Engineer: The target is a DUF1311 domain-containing protein from Hyphomicrobiales.

Target sequence: MRLPVAVALCLAALPAAAQDWDCDKPADLPQQGMNWCAYQDWQRADRALNVAWPLVVEKAKALDEINREYHPEQANFHDNLLKAQRAWIDYRDGHCGAEGAQYTGGSIRPLIENSCKAQMTRMRTEELLLLLEEG

Starting antibody Fv: VH: QVQLVQSGAEVKKPGSSVKVSCKASGGVFRLFAISWVRQAPGQGLEWMGGILPIDETTNYAQKFQGRVTITADESTSTAYMELSSLRSEDTAVYYCARGRRYDKGSALAYWGRGTLVTVSS VL: DIQMTQSPSTLSASVGDRVTITCRASEGISNNLAWYQQKPGKAPKLLIYKATTLQSGVPSRFSGSRSGTEFTLTISSLQPDDFATYYCQQSYSSPLTFGGGTKVEIK

This is the structural model for those sequences.
Amino acid sequence: MRLPVAVALCLAALPAAAQDWDCDKPADLPQQGMNWCAYQDWQRADRALNVAWPLVVEKAKALDEINREYHPEQANFHDNLLKAQRAWIDYRDGHCGAEGAQYTGGSIRPLIENSCKAQMTRMRTEELLLLLEEG
Amino acid sequence: QVQLVQSGAEVKKPGSSVKVSCKASGGVFRLFAISWVRQAPGQGLEWMGGILPIDETTNYAQKFQGRVTITADESTSTAYMELSSLRSEDTAVYYCARGRRYDKGSALAYWGRGTLVTVSS
Amino acid sequence: DIQMTQSPSTLSASVGDRVTITCRASEGISNNLAWYQQKPGKAPKLLIYKATTLQSGVPSRFSGSRSGTEFTLTISSLQPDDFATYYCQQSYSSPLTFGGGTKVEIK
């Protein structure tokens, strides 16, 4: 009664529940600690994205409402925003998976994938904040 | 359009504490780190610490560790710096500043006007 | 802590002069260096970030450069508005540290 090897590898790649990893100096940690810190960094970046996202969605809906009567073919801000975000999620996962695949079989792979996702998520949040500031 | 409005000047006695406020407007408060920088009369700039409001992550310069507490109130978009056990050498102008980019500390693009804290007996 | 050594501490110059201010980091900081201008009674103003990038609204006579751990702020032709104190700051690691400042005075 054993889990599939793929499931076991996923469990080994998940961050440990131990709260004693010190992410202030992640390069000083063993590989498991570095992987965990990179995952935490991606989750932190994802939380920031989820703060920005509903604000931009609200702006998009408000602008589309203003334009609905006289510019209906141009009242597509929310639709384009959704399309872009769905494509971005697929791009992030595909690209970071490709970067990680260069280290197939190595314990470093979660570090590479999570660090990639963290960076891409921060870049996306910056783009969303620019849309929110543009008038 | 980002603005940082600080509380007014204070006169304090040695051994007491001071709490300076910094109200931010014109941005998404949760996402930008707020730093505190002080300047004694005729002296240079000294970074004291900072906070990232989304998760309340703080960092303090070791010189101030144990005496400084930096907090944030998301409901009022206000950061606070409290300095305890005041001494005469703590007489300075205290600035809050916000990073240019969201999330982590970066170059300080936006500054409050400063709050003069005078510590004298 | 990363020490930022800034020189000179005071510089006398005339309008039109080329002014150069230097800042050296005690260890590698990549391009994580900013330059600020401060006038008496005022808060610092960001001039340059990432060692070489001008902040929006800063005149093009200001420029930054990097060679290893040595960073330079240059004012190509000093204007009356440029008499001020200048600070460098590293943002590579906590604590964020400033240079000691360079006061640019009228000759």

All structures and binding effects here are computed by a model, not measured.

With each chain numbered sequentially, what does heavy I54L do?

Analyst: The modelled interface improves, and this design becomes the parent. In CDR-H2, leucine rests against target R47 and A48, as isoleucine does, while heavy T57 gains a hydrogen bond to target R44. The different branching may let the loop settle more favorably.

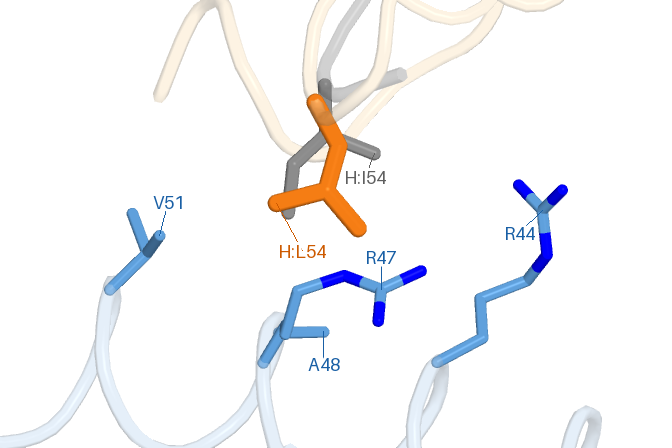
Heavy I54L, with the old side chain gray, the new one orange, and target R44, R47, A48 and V51 blue. Throughout, dashed lines are the polar contacts of just the one model drawn; a bond that most other predictions lack is treated as absent in the text.

Engineer: What about heavy L54E?

Analyst: It is predicted to bind far more weakly. Leucine covers target R47 and A48, whereas the glutamate design cannot be placed reliably. Despite the nearby arginines, this spot seems to need nonpolar packing.

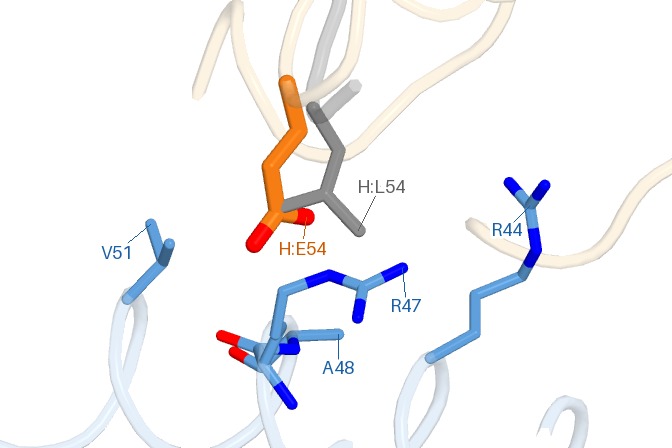
Heavy L54E laid onto the parent's pose, near target R44, R47, A48 and V51.

Engineer: And heavy R30L and L52E with light T53S?

Analyst: That design is superior by the score, so all three carry forward. Heavy L30 in CDR-H1 keeps the arginine's contact with target V51. In CDR-H2, heavy E52 forms a salt bridge with target R44, which leucine only grazes, although the heavy T57 hydrogen bond disappears. Light position 53 has no lasting contact either way. The new charge pair is a plausible cause, but it is not isolated.

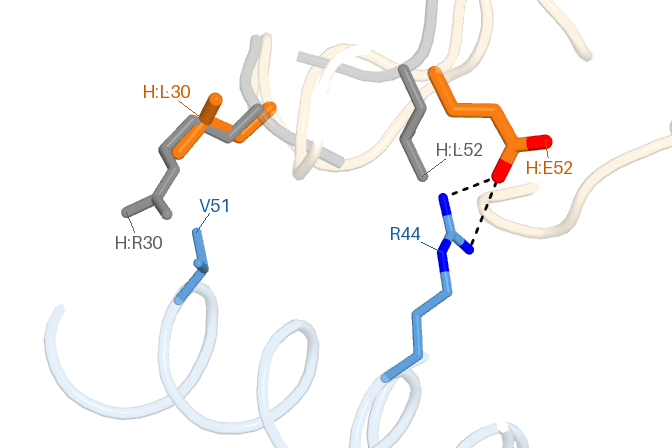
Heavy R30L and L52E with target R44 and V51.

Engineer: How do heavy G99K and D103S fare with light N32Y?

Analyst: The design is predicted to bind more tightly and becomes the parent. Heavy position 103 in CDR-H3 trades a salt bridge with target R122 for a backbone hydrogen bond to target E126, and heavy L54 picks up contact with target R47. The other two mutated positions make no steady contact before or after. Removing an acid near target E126 may help, though the credit belongs to the set.

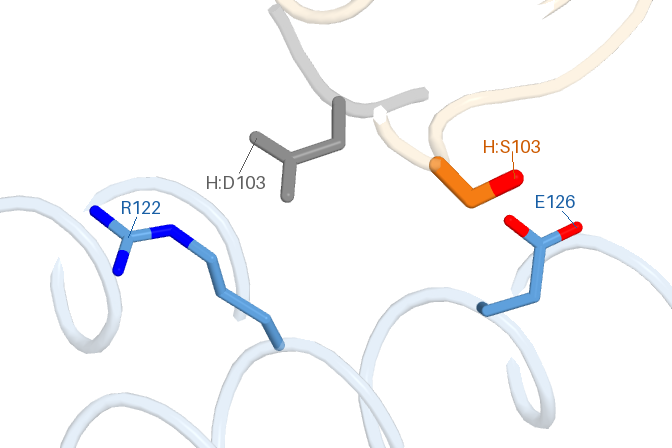
Heavy D103S with target R122 and E126.

Engineer: What happens with heavy T57A?

Analyst: The modelled interface is essentially unchanged, and the parent stays. Threonine only brushes target R44; alanine loses that touch, while heavy L54 gains contact with target V51. The threonine appears dispensable in this parent.

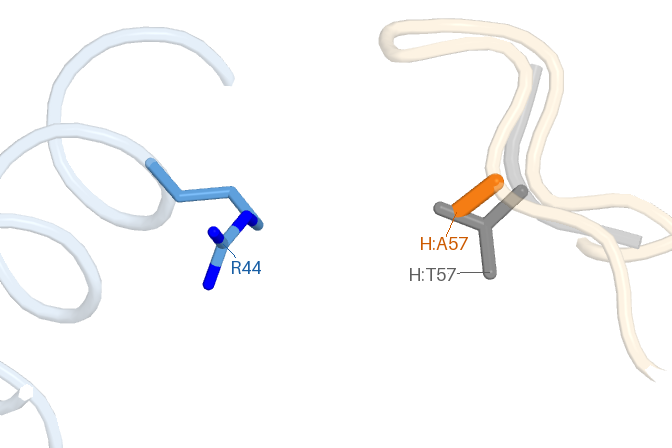
Heavy T57A beside target R44.

Engineer: And heavy D55V?

Analyst: It is far inferior by the score. The CDR-H2 aspartate forms a salt bridge with target R44, and with valine no dependable binding arrangement emerges. Valine cannot pair with a charge, and heavy E52 alone apparently does not compensate.

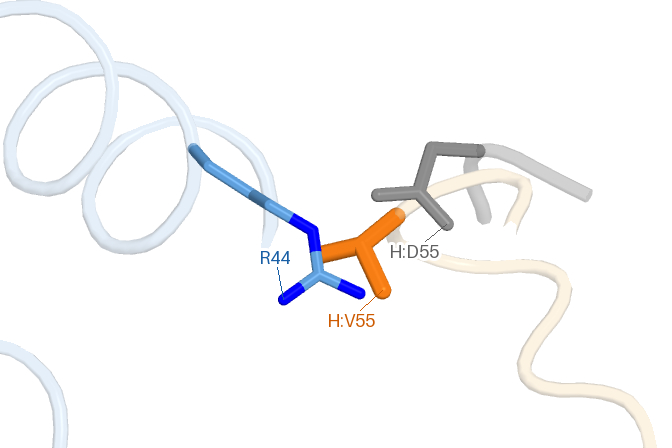
Heavy D55V laid onto the parent's pose, beside target R44.

Engineer: What does heavy Y102K do?

Analyst: The modelled interface deteriorates sharply. This CDR-H3 tyrosine lies against target A48, R122, T125, E126 and L129. Lysine retains packing with target T125 and L129 and makes a backbone hydrogen bond to E126. A thin, flexible chain probably cannot replace a broad ring spanning both helical stretches.

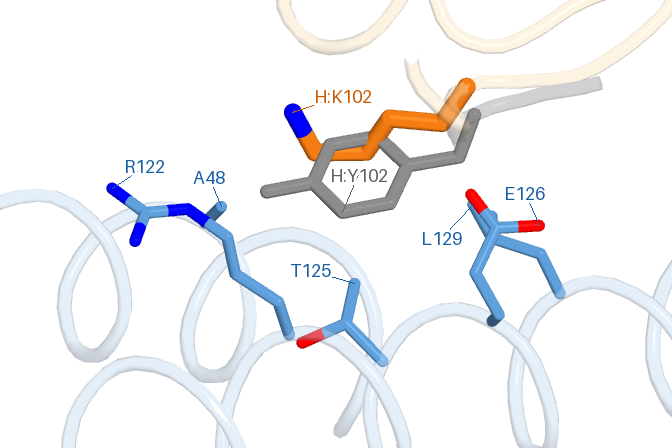
Heavy Y102K with target A48, R122, T125, E126 and L129.

Engineer: How about heavy L31Y, D55E and Y102W together?

Analyst: Predicted binding is much weaker. Heavy L31 in CDR-H1 nestles among target A48, V51, A52 and L129, whereas tyrosine meets V51 and L55. Heavy E55 still touches target R44, but its salt bridge goes to R122, and heavy W102 loses target A48.

Neighboring contacts shift too. Heavy V28 moves from target L55 to L132, heavy L54 moves from target R47 to V51, heavy L30 loses target V51, and heavy F32 gains target E133. The larger side chains may disturb a close fit.

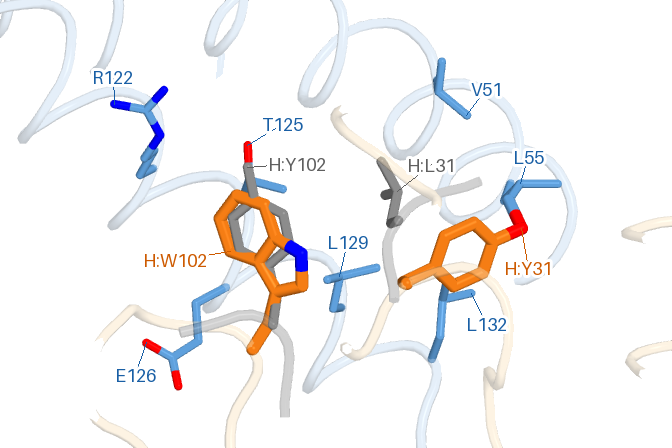
Heavy Y102W and L31Y with target V51, L55, R122, T125, E126, L129 and L132.

Engineer: What comes of heavy L31K, L54V and Y102S?

Analyst: The design is greatly inferior by the score, with no trustworthy placement on the target. All three original residues pack around target A48. Adding a charge and shrinking two side chains plausibly dismantles that nonpolar cluster.

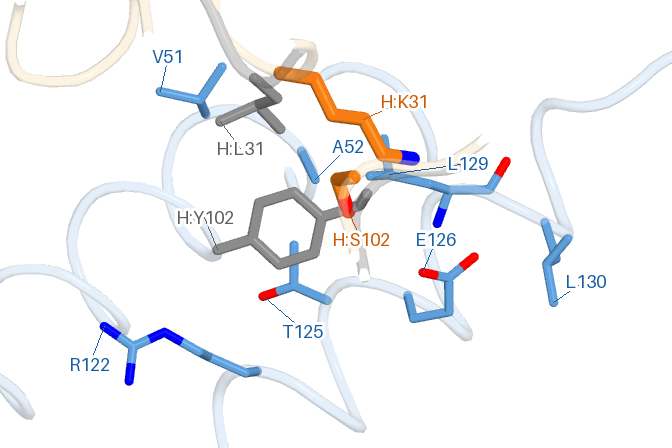
Heavy L31K and Y102S laid onto the parent's pose, near target V51, A52, R122, E126 and L129.

Engineer: And heavy L31G, T57Y and R101Y?

Analyst: This design is expected to bind far more weakly, and its contacts cannot be assigned with confidence. Glycine removes the heavy L31 side chain, and tyrosine adds bulk where heavy T57 skims target R44. In the parent, heavy R101 of CDR-H3 lies along target E126 and L130 and forms a salt bridge with E133, which tyrosine cannot reproduce. Any of these mutations could contribute.

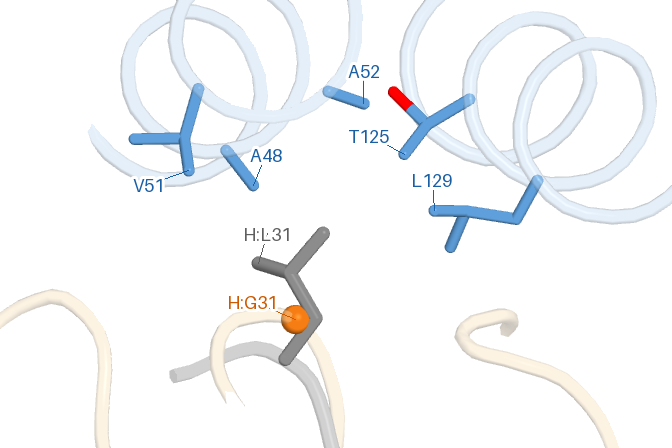
Heavy L31G with target A48, V51, A52, T125 and L129.

Engineer: What about heavy D55L, R101Y and Y102W?

Analyst: The modelled interface deteriorates severely, leaving no convincing pose. The mutations remove the charges that pair with target R44 and E133 and enlarge the ring between the helical stretches. The result agrees with heavy D55V, but says little about tryptophan alone.

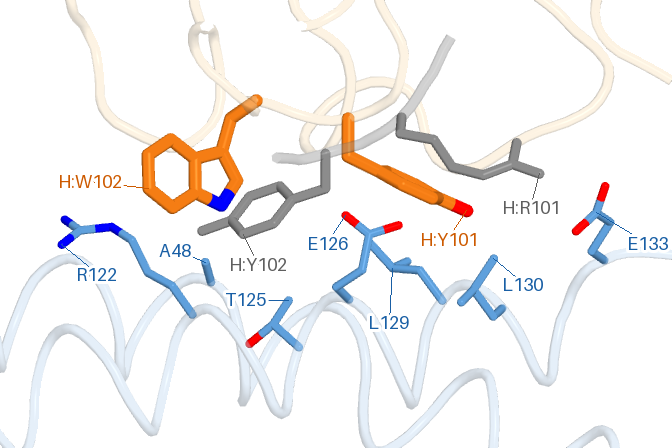
Heavy Y102W and R101Y laid onto the parent's pose, near target A48, R122, E126, L129, L130 and E133.

Engineer: How do heavy E52L, T57K and R101S compare with the parent?

Analyst: They are inferior by the score. Heavy L52 gives up the salt bridge and hardly reaches target R44, while heavy K57 puts a positive charge near that arginine. Heavy S101 loses target L130 and E133 and only grazes E126. Poorer charge matching is a likely explanation.

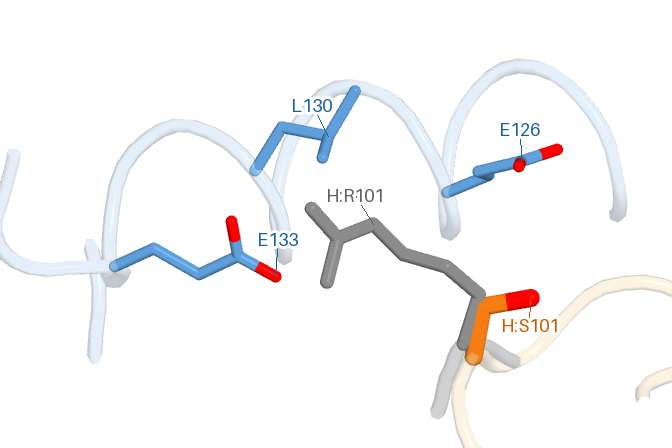
Heavy R101S with target E126, L130 and E133.

Engineer: What follows from heavy V28G, D55I and S103G?

Analyst: The antibody is predicted to bind much more weakly, and in a different pose. Heavy position 28 in CDR-H1 loses target L55. Heavy I55 sits against target T125 and E126 instead of pairing with R44. Heavy G103 lacks the hydrogen bond to target E126 and merely brushes L129 and E133. Losing these anchors may allow the shift.

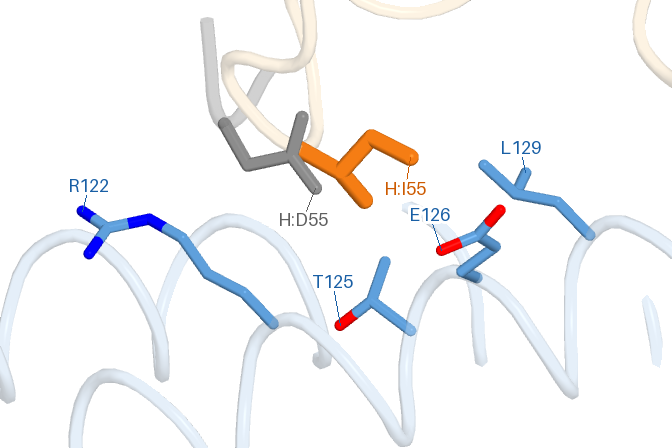
Heavy D55I with the parent laid onto the new pose, near target R122, T125, E126 and L129.

Engineer: And heavy L31I, Y102V and S103H?

Analyst: The modelled interface deteriorates markedly. Heavy I31 loses target A52. Heavy V102 loses target A48 and L129, though it adds a backbone hydrogen bond to E126, while heavy H103 loses its own. Heavy R101 also leaves target L130. A new salt bridge from heavy D55 to target R47 apparently cannot offset the thinner packing.

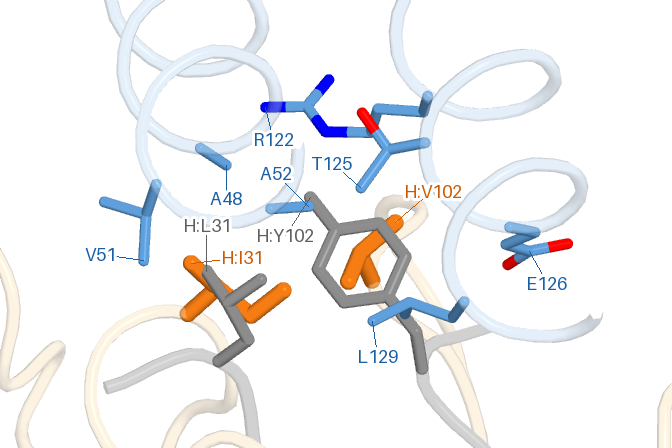
Heavy Y102V and L31I with target A48, V51, A52, R122, T125, E126 and L129.

Engineer: What do heavy F32R, Y102Q and S103E do?

Analyst: By the score, the design is far inferior. Heavy position 32 in CDR-H1 exchanges packing against target L129 for a salt bridge with E126. Heavy Q102 keeps packing only with target R122, plus a backbone hydrogen bond to E126. Heavy E103 scarcely meets either, and heavy R101 loses target L130. Polar contacts seem a poor substitute for the aromatic rings.

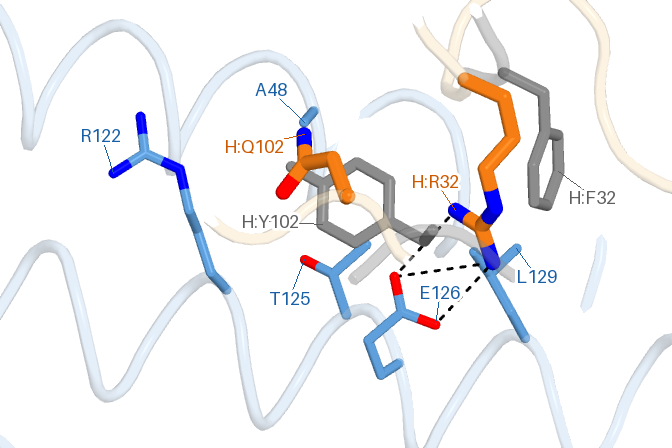
Heavy Y102Q and F32R with target A48, R122, T125, E126 and L129.

Engineer: Which design is best overall?

Analyst: The one carrying heavy R30L, L52E, I54L, G99K and D103S with light N32Y and T53S. It is predicted to bind far more tightly than the start, with moderate confidence in the modelled interface.

Its sequence: VH: QVQLVQSGAEVKKPGSSVKVSCKASGGVFLLFAISWVRQAPGQGLEWMGGIEPLDETTNYAQKFQGRVTITADESTSTAYMELSSLRSEDTAVYYCARKRRYSKGSALAYWGRGTLVTVSS VL: DIQMTQSPSTLSASVGDRVTITCRASEGISNYLAWYQQKPGKAPKLLIYKATSLQSGVPSRFSGSRSGTEFTLTISSLQPDDFATYYCQQSYSSPLTFGGGTKVEIK

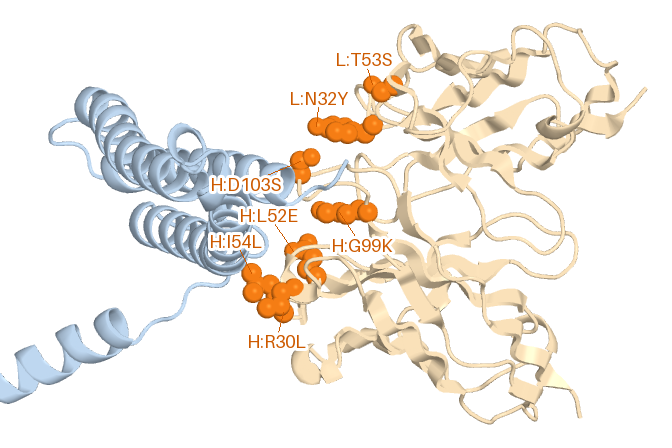
The final complex, with the target pale blue, the binder pale orange, and side chains that differ from the start as orange spheres.

Engineer: What does this target want from a binder?

Analyst: The predictions favor a snug nonpolar center flanked by matching charges, all supplied by the heavy chain. Heavy L31 and the ring of heavy Y102 span target A48 and L129, supported by hydrophobic heavy V28, L30, F32 and L54. Acidic heavy E52 and D55 face target R44, basic heavy R101 pairs with target E133, and small heavy S103 makes a backbone hydrogen bond to target E126.

Single mutations give the clearest guidance: favor leucine over isoleucine and especially glutamate at heavy 54, aspartate over valine at heavy 55, and tyrosine over lysine at heavy 102. Less directly, the combined designs argue against resizing the central side chains, replacing their packing with polar groups, or placing positive charge beside target R44.